# Side-chain substitutions in a minibinder for the flagellar export chaperone FlgN

The target was the flagellar export chaperone FlgN from Ignavibacteriota, or possibly one domain of it.

Target sequence: MNDILTVLEDERVMMYELVKYAQSQQKALIYHDADELDRLATEQKELLAAMQQKEVSRWKILAAHLSISTRDASELAMSELIPTLEGYEQDVFKKLHTELKGLLGEWQLLNATNRVLAFRARTSVKEILTFFAESNVRVCNVRV

Starting minibinder: MRRRTPPERLERLLARLEIANEIMSAVDSGGEPDVDDDGSDRVAEIRALVASAARFIRQILDD

The predicted pose of the binder on its target:
């Protein structure tokens, strides 16, 4: 179980970094900072790739510990695992579960907010671009 | 190139906003697209990564 705790702690740190990126993304959406949005998309992709590797490692370790398939380990919720643990291990996993839930909840909330901001910004920019296109067409047509 | 014109700056911003929206939509849907794909390999790669991570989200949130 210490191997699983190590992977989960690494994932907790990576979740914290995802939250920080989502906060920076929110600011970039508000200020319409195209270069920052591009940088953040790259950083988020790289971090998600690293998290995927950690997740696979966790499934393999858990599968070996519980003598189950990797597929079954990938479907086992922490809320299902924690009651089967004893004493100290149960307390450590409960604390880590609470911390991870907080970070995941925060990340999901930031993404939902950022989705609204991105939709509004996208709509506004499209409208401005349409105005530029229509103004150019009207100017050309009037001259003829 | 000397500088971008206002429409060119806005087109660039729009492209980044569309990528950002696709990332957030993928997170919301667990990696499955709900809107039109803009054809970007970058977006498709991010969607695949989010889809592979969806089980982690479910394992933590009991969903």
């Amino acid at each position: 179980m210490n191997d699983i705790l190590t992977v989960l702690e690494d994932e907790r740190v990576m979740m914290y970094e995802l939250v920080k990126y989502a906060q920076s993304q929110q600011k970039a959406l508000i200020y319409h900072d195209a270069d920052e949005l591009d940088r953040l998309a790259t950083e988020q992709k790289e971090l998600l790739a690293a998290m995927q590797q950690k997740e696979v490692s966790r499934w393999k370790i858990l599968a070996a510990h519980l003598s189950i398939s990797t597929r079954d380990a990938s479907e086992l919720a922490m809320s299902e695992l924690i009651p089967t643990l004893e004493g100290y291990e149960q307390d450590v996993f409960k604390k880590l579960h609470t911390e991870l839930k907080g970070l995941l909840g925060e990340w999901q909330l930031l993404n939902a907010t950022n989705r609204v901001l991105a939709f509004r910004a996208r709509t506004s920019v499209k409208e401005i671009l349409t105005f530029f296109a229509e103004s150019n067409v009207r100017v050309c047509n009037v001259r003829v | 190139m000397r500088r971008r014109t206002p429409p060119e700056r806005l087109e660039r911003l729009l492209a980044r906003l569309e990528i950002a929206n696709e990332i957030m939509s993928a997170v919301d849907s667990g990696g499955e697209p709900d809107v039109d794909d803009d054809g970007s390999d970058r977006v498709a790669e991010i969607r695949a990564l989010v889809a592979s991570a969806a089980r982690f989200i479910r394992q933590i949130l009991d969903d």

All structures and effects described here were predicted by computation, and none was measured experimentally.

## 1. Positions 52 and 59

Our calculations indicated that phenylalanine in place of Ser52 and serine in place of Gln59, both in the binder's second helix, were together neutral toward complex formation. Phe52 still touched target Gln52 but could not form the serine's hydrogen bond. Gln59 had hydrogen-bonded to target Arg58 and the backbone of Ala73, Ser74, Leu76 and Met78, whereas Ser59 only grazed Ala77 and Met78. Despite these losses the candidate held level, and the starting design was retained.

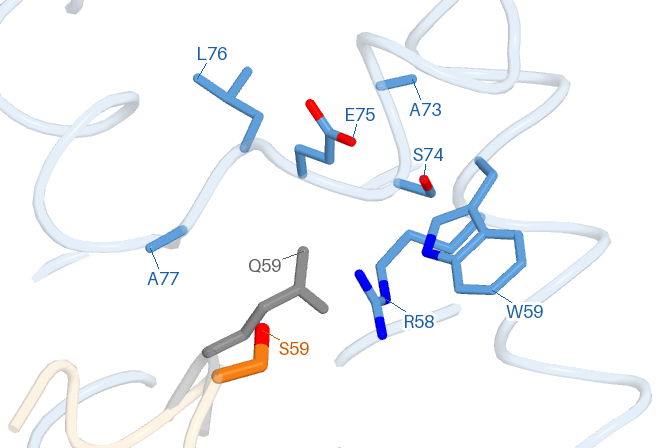
Serine in place of Gln59 near target Arg58, Ser74 and Leu76, with the old side chain gray, the new one orange and target residues blue. Only one of the repeated predictions is pictured each time, with dashes for its possible hydrogen bonds; some don't hold up in repeat predictions, and the text doesn't count them.

## 2. Position 28

With histidine in place of Asp28, in the binder's loop, predicted recognition of the target was intact. The aspartate's salt bridge to target Arg115 gave way to a glancing contact, suggesting that this charge pair contributed little. Asp28 was kept.

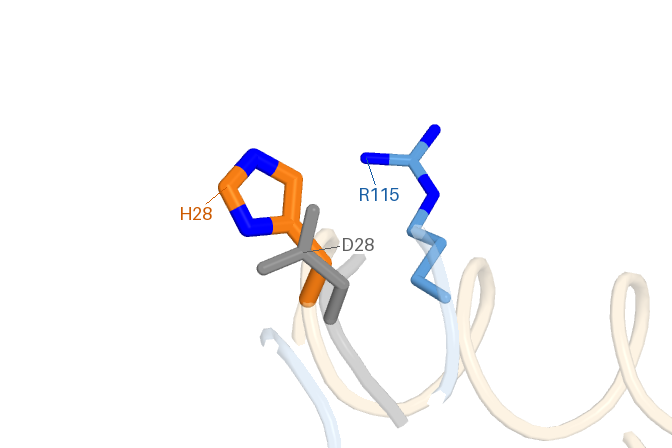
Histidine in place of Asp28, with target Arg115.

## 3. Position 59

In the candidate with lysine in place of Gln59, computed recognition equaled that of the best design so far. The lysine lay against target Glu75 and made none of the glutamine's hydrogen bonds. Gln59 stayed, although its polar network now appeared dispensable in two different candidates.

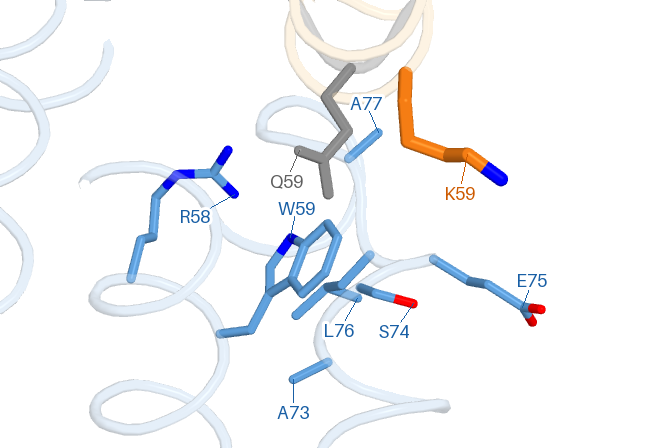
Lysine in place of Gln59, with target Arg58 and Ala73 through Ala77.

## 4. Position 18

Aspartate in place of Glu18, in the binder's first helix, was calculated to neither help nor hinder complex formation. The shorter acid gave up nonpolar contact with target Arg122 but preserved the salt bridge to it. It was not adopted.

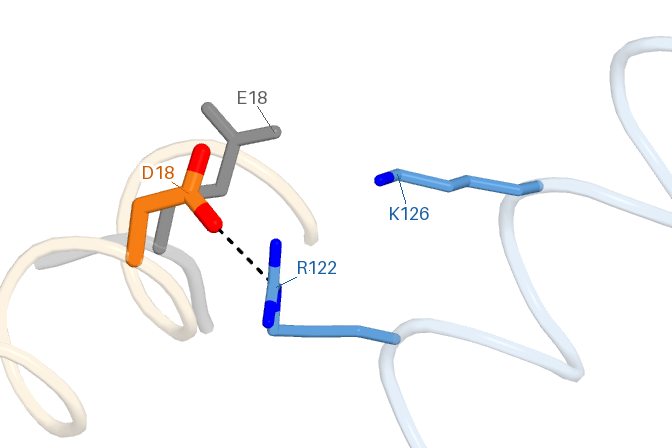
Aspartate in place of Glu18, with target Arg122 and Lys126.

## 5. Position 17

With lysine in place of Leu17, predicted recognition was poorer. This first-helix leucine had rested against target Leu37, Ala121 and Arg122. The candidate could not be placed reliably on the target, so its contacts were unknown, but a positive charge would plausibly be costly among nonpolar groups and beside an arginine. Leu17 remained.

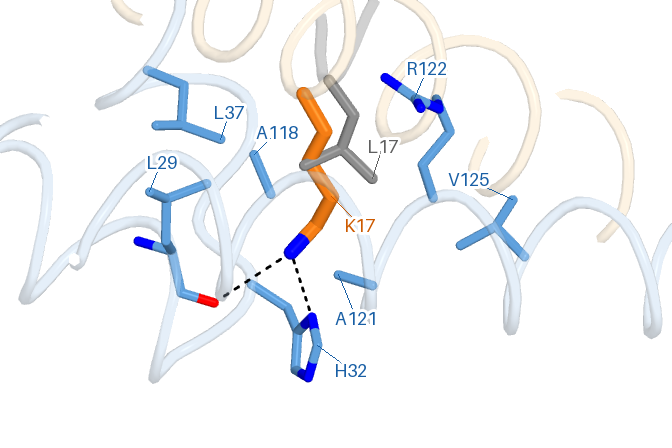
Lysine in place of Leu17, with target Leu37, Ala121, Arg122 and Val125.

## 6. Positions 14 and 56

With methionine in place of Leu14 and valine in place of Phe56, modelled recognition fell below that of the best design so far. Leu14, in the first helix, had met target Arg122, Val125 and Lys126. Phe56, in the second, had spanned target Glu11, Met15, Met51, Glu55 and Arg58. No dependable binding arrangement emerged. Valine may have been too small to cover that surface, but either substitution could have been responsible, and both were discarded.

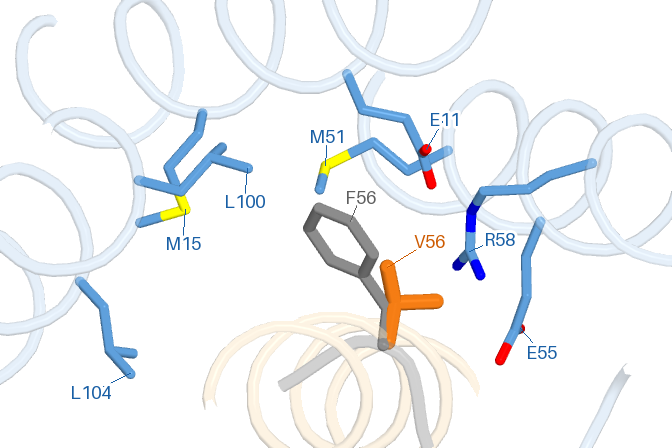
Valine in place of Phe56, with target Glu11, Met15, Met51, Glu55 and Arg58.

## 7. Positions 18 and 49

Our calculations indicated that serine in place of Glu18, combined with arginine in place of Leu49, left complex formation about unchanged. Ser18 exchanged the salt bridge to target Arg122 for a hydrogen bond. In the second helix, Arg49 preserved the leucine's contacts with target Leu48 and Ala49 and added a hydrogen bond to Gln52. Its long hydrocarbon stem probably stood in for leucine. Neither substitution was carried forward.

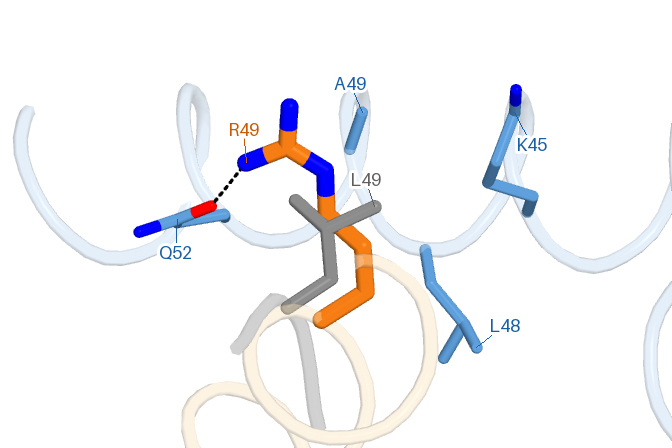
Arginine in place of Leu49, with target Lys45, Leu48, Ala49 and Gln52.

## 8. Position 6

With aspartate in place of Pro6, predicted recognition was preserved. The proline, at the start of the binder's first helix, had only brushed target Phe132, and the aspartate made no lasting contact. There was apparently little to lose, and Pro6 stayed.

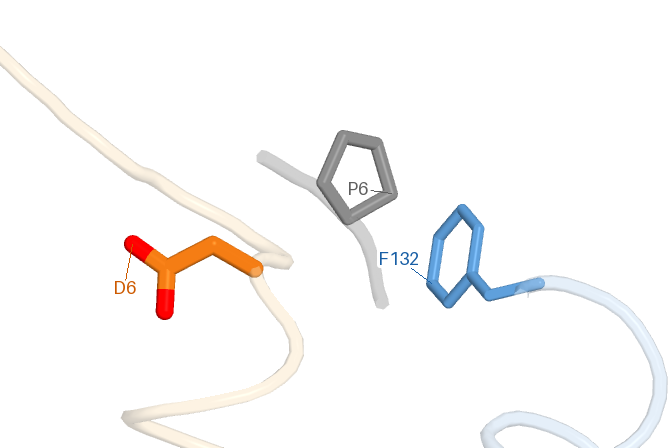
Aspartate in place of Pro6, with target Phe132.

## 9. Position 7

In the candidate with glutamate in place of Pro7, computed recognition matched that of the best design so far. Both side chains leaned on target Phe132, so this contact near the helix end did not seem to require a proline ring. The glutamate was not kept.

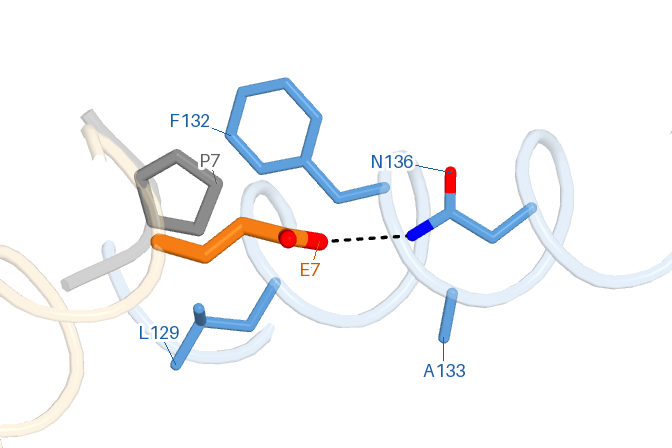
Glutamate in place of Pro7, with target Leu129 and Phe132.

## 10. Position 45

Aspartate in place of Glu45, in the binder's second helix, was predicted to be neutral toward complex formation. As at position 18, shortening the acid removed nonpolar contact but spared the salt bridge, here to target Lys45. The starting design remained the best so far.

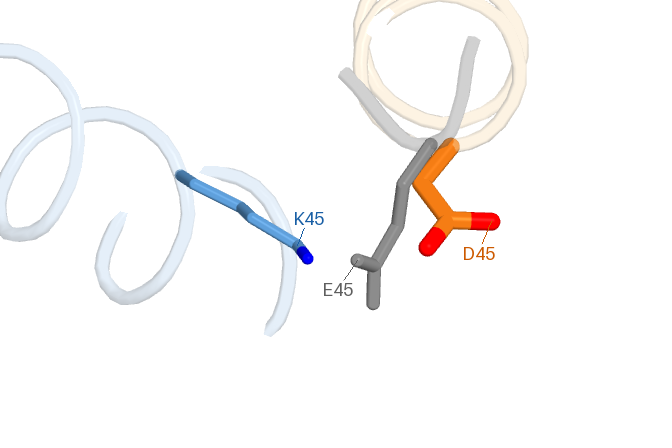
Aspartate in place of Glu45, with target Lys45.

## 11. Positions 10 and 27

With phenylalanine in place of Leu10 and serine in place of Val27, predicted recognition was far better. Phe10 met the same target residues as the leucine, namely Val125, Ile128, Leu129 and Phe132, and its larger ring may have covered this hydrophobic patch more fully.

At the other end of the first helix, Val27 had lain against target Trp107 and Asn111. Ser27 kept those contacts, hydrogen-bonded to Asn111 and gained a backbone hydrogen bond with Gln108. Nearby, binder Met24 formed a backbone hydrogen bond with Asn111, and binder Ala26 reached target Leu48 and Trp107, suggesting that this end had settled more closely. Neither substitution was tried alone, so the credit could not be divided. Both were carried forward.

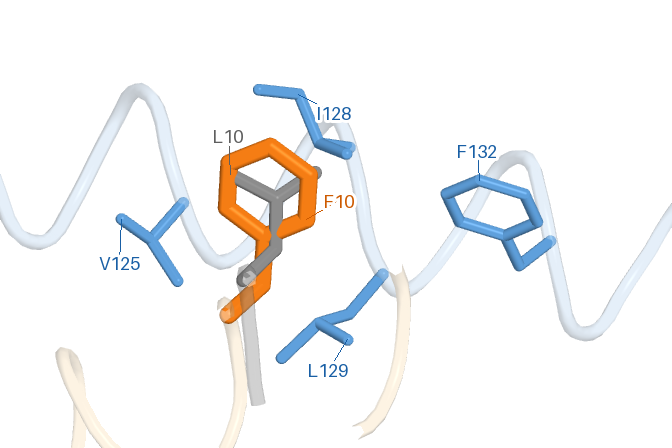
Phenylalanine in place of Leu10, with target Val125, Ile128, Leu129 and Phe132.

## 12. Positions 8 and 55

With aspartate in place of Glu8 and lysine in place of Arg55, modelled recognition was level with that of the best design so far. Neither acid at position 8 engaged the target steadily, while Lys55, in the second helix, lay against target Trp59 as the arginine had. Elsewhere, binder Glu18 lost its salt bridge to target Arg122 without evident cost. The pair was not adopted.

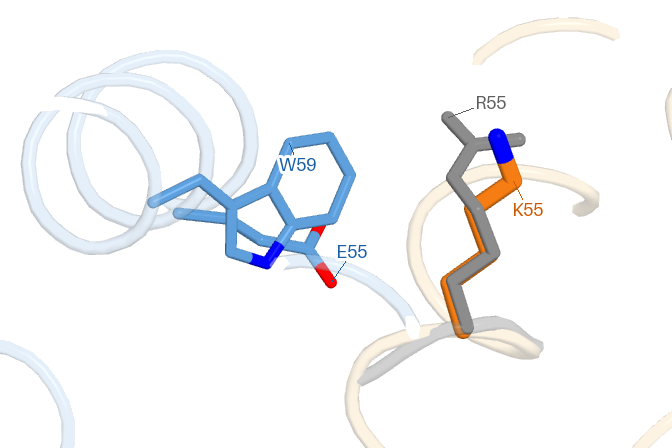
Lysine in place of Arg55, with target Glu55 and Trp59.

## 13. Position 18

Our calculations indicated that aspartate in place of Glu18, now alongside Phe10 and Ser27, was again neutral toward complex formation. Either acid could pair with target Arg122, so side-chain length seemed unimportant here. Glu18 was retained.

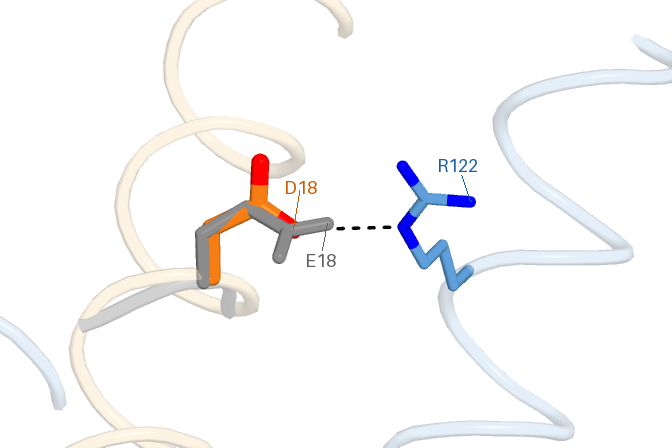
Aspartate in place of Glu18, with target Arg122.

## 14. Position 23

With threonine in place of Ile23, predicted recognition was far poorer. The isoleucine, in the binder's first helix, had nestled against target Ala41 and Gln44, whereas threonine made no persistent contact. Although both side chains branch at the beta carbon, threonine is shorter and polar, and it probably could not supply the hydrophobic bulk that helped seat the helix. Ile23 stayed.

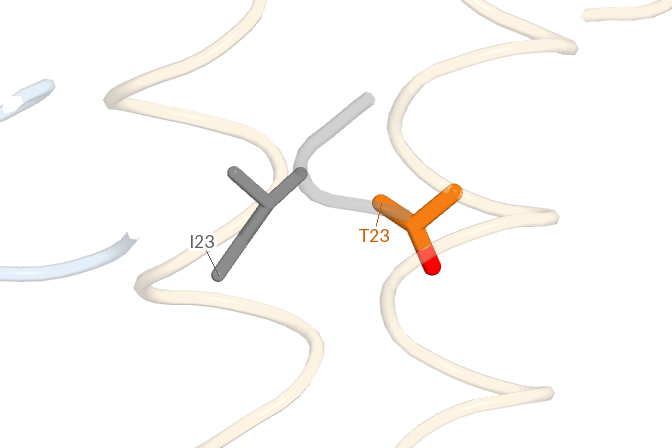
Threonine in place of Ile23, with the old binder laid onto the new pose and no target residue close enough to be drawn.

## 15. Position 63

In the candidate with leucine in place of Asp63, computed recognition was comparable to that of the best design so far. The aspartate, at the binder's C terminus, had scarcely reached target Ser79, and the leucine found no steady partner. Contacts along the second helix shifted without net benefit, and Asp63 was kept.

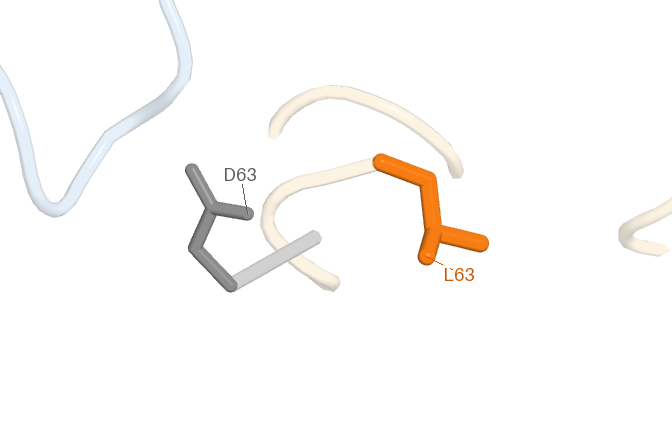
Leucine in place of Asp63, with the old binder laid onto the new pose and no target residue near enough to be shown.

## 16. Position 16

Leucine in place of Arg16 was calculated to favor complex formation. The arginine, in the first helix, had touched target Ala34, Leu37 and Asp38 and formed a salt bridge with Asp38. Leucine stayed against Ala34 and Asp38, while binder Arg12, already paired with target Asp35, took over the bridge. The gain may have come from putting a compact nonpolar group beside Ala34 while a neighbor satisfied the charge. This candidate became the best design so far.

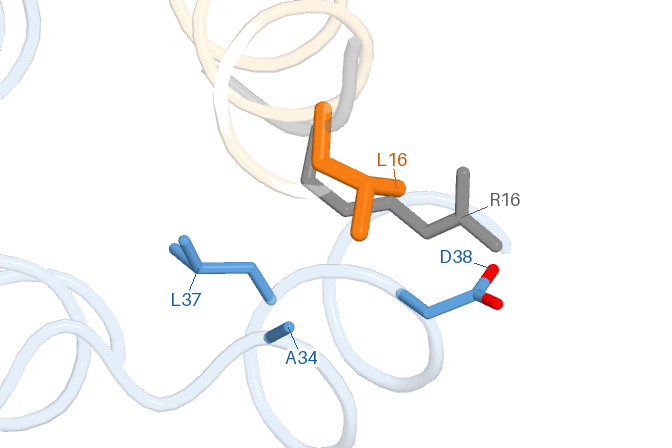
Leucine in place of Arg16, with target Ala34, Leu37 and Asp38.

## 17. Position 23

With serine in place of Ile23, predicted recognition was poorer. Serine lost the isoleucine's contact with target Ala41 and only skimmed Gln25 and Gln44. Like the threonine result, this suggested that a small hydroxyl-bearing residue could not replace a larger nonpolar one here. The contacts did not explain why the penalty was milder, and the parent designs differed at position 16. Ile23 was retained.

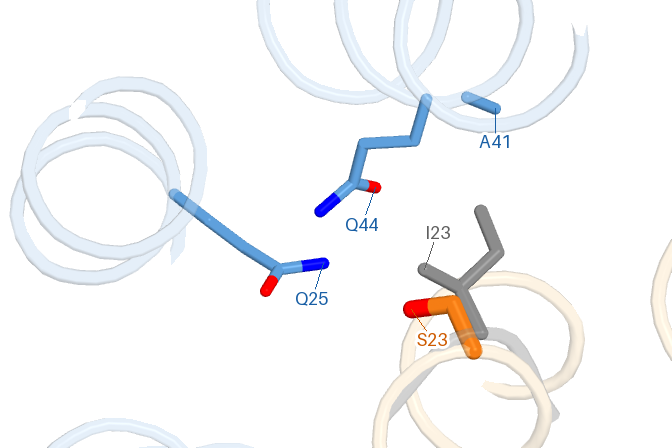
Serine in place of Ile23, with target Gln25, Ala41 and Gln44.

## 18. Position 17

With isoleucine in place of Leu17, modelled recognition equaled that of the best design so far. Both isomers lay against target Ala118, Ala121 and Arg122. Taken with the lysine result, this implied that nonpolar character mattered more than exact branching. Leu17 remained.

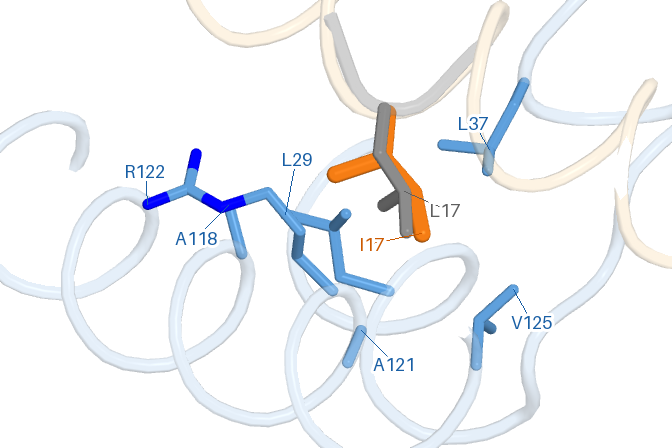
Isoleucine in place of Leu17, with target Ala118, Ala121 and Arg122.

## What the predictions favored

The best design overall was candidate 16, which carried Phe10, Leu16 and Ser27. It was predicted to recognize FlgN far better than the starting design, through a confidently modelled interface.

Final sequence: MRRRTPPERFERLLALLEIANEIMSASDSGGEPDVDDDGSDRVAEIRALVASAARFIRQILDD

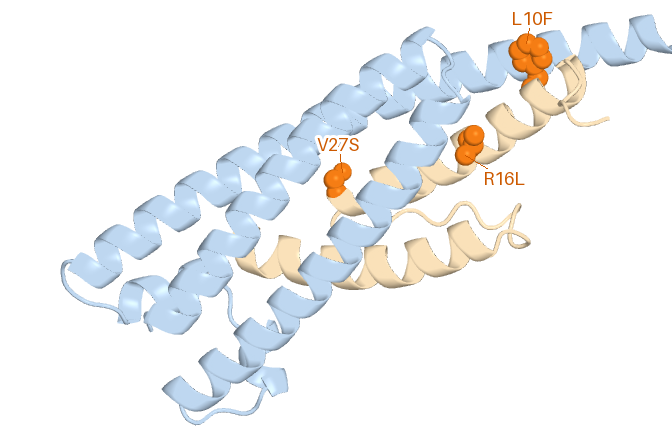
The whole final complex, with the target pale blue, the binder pale orange and side chains that differ from the start as orange spheres.

The clearest preferences lay along the binder's first helix. The predictions favored leucine or isoleucine at position 17, facing target Ala118 and Ala121, and isoleucine at 23, facing Ala41 and Gln44. Leucine was preferred at 16, beside target Ala34, with binder Arg12 pairing with Asp35 and Asp38. Phenylalanine at 10, on the target's Val125 to Phe132 patch, and a hydrogen-bonding serine at 27, near Gln108 and Asn111, were favored as a pair.

In the second helix, Phe56 covered target Met15 and Met51, while binder Ile57, Ile60 and Leu61 gathered around target Leu104, although these last residues were never varied. The salt bridges at binder positions 18, 28 and 45, the hydrogen bonds of Gln59 and the residues near the chain ends tolerated the substitutions tried, with no predicted gain.

The predictions argued against lysine at position 17, small polar side chains at 23, and methionine at 14 combined with valine at 56. On the whole, they favored a binder that kept well-fitted hydrophobic side chains against FlgN's helices.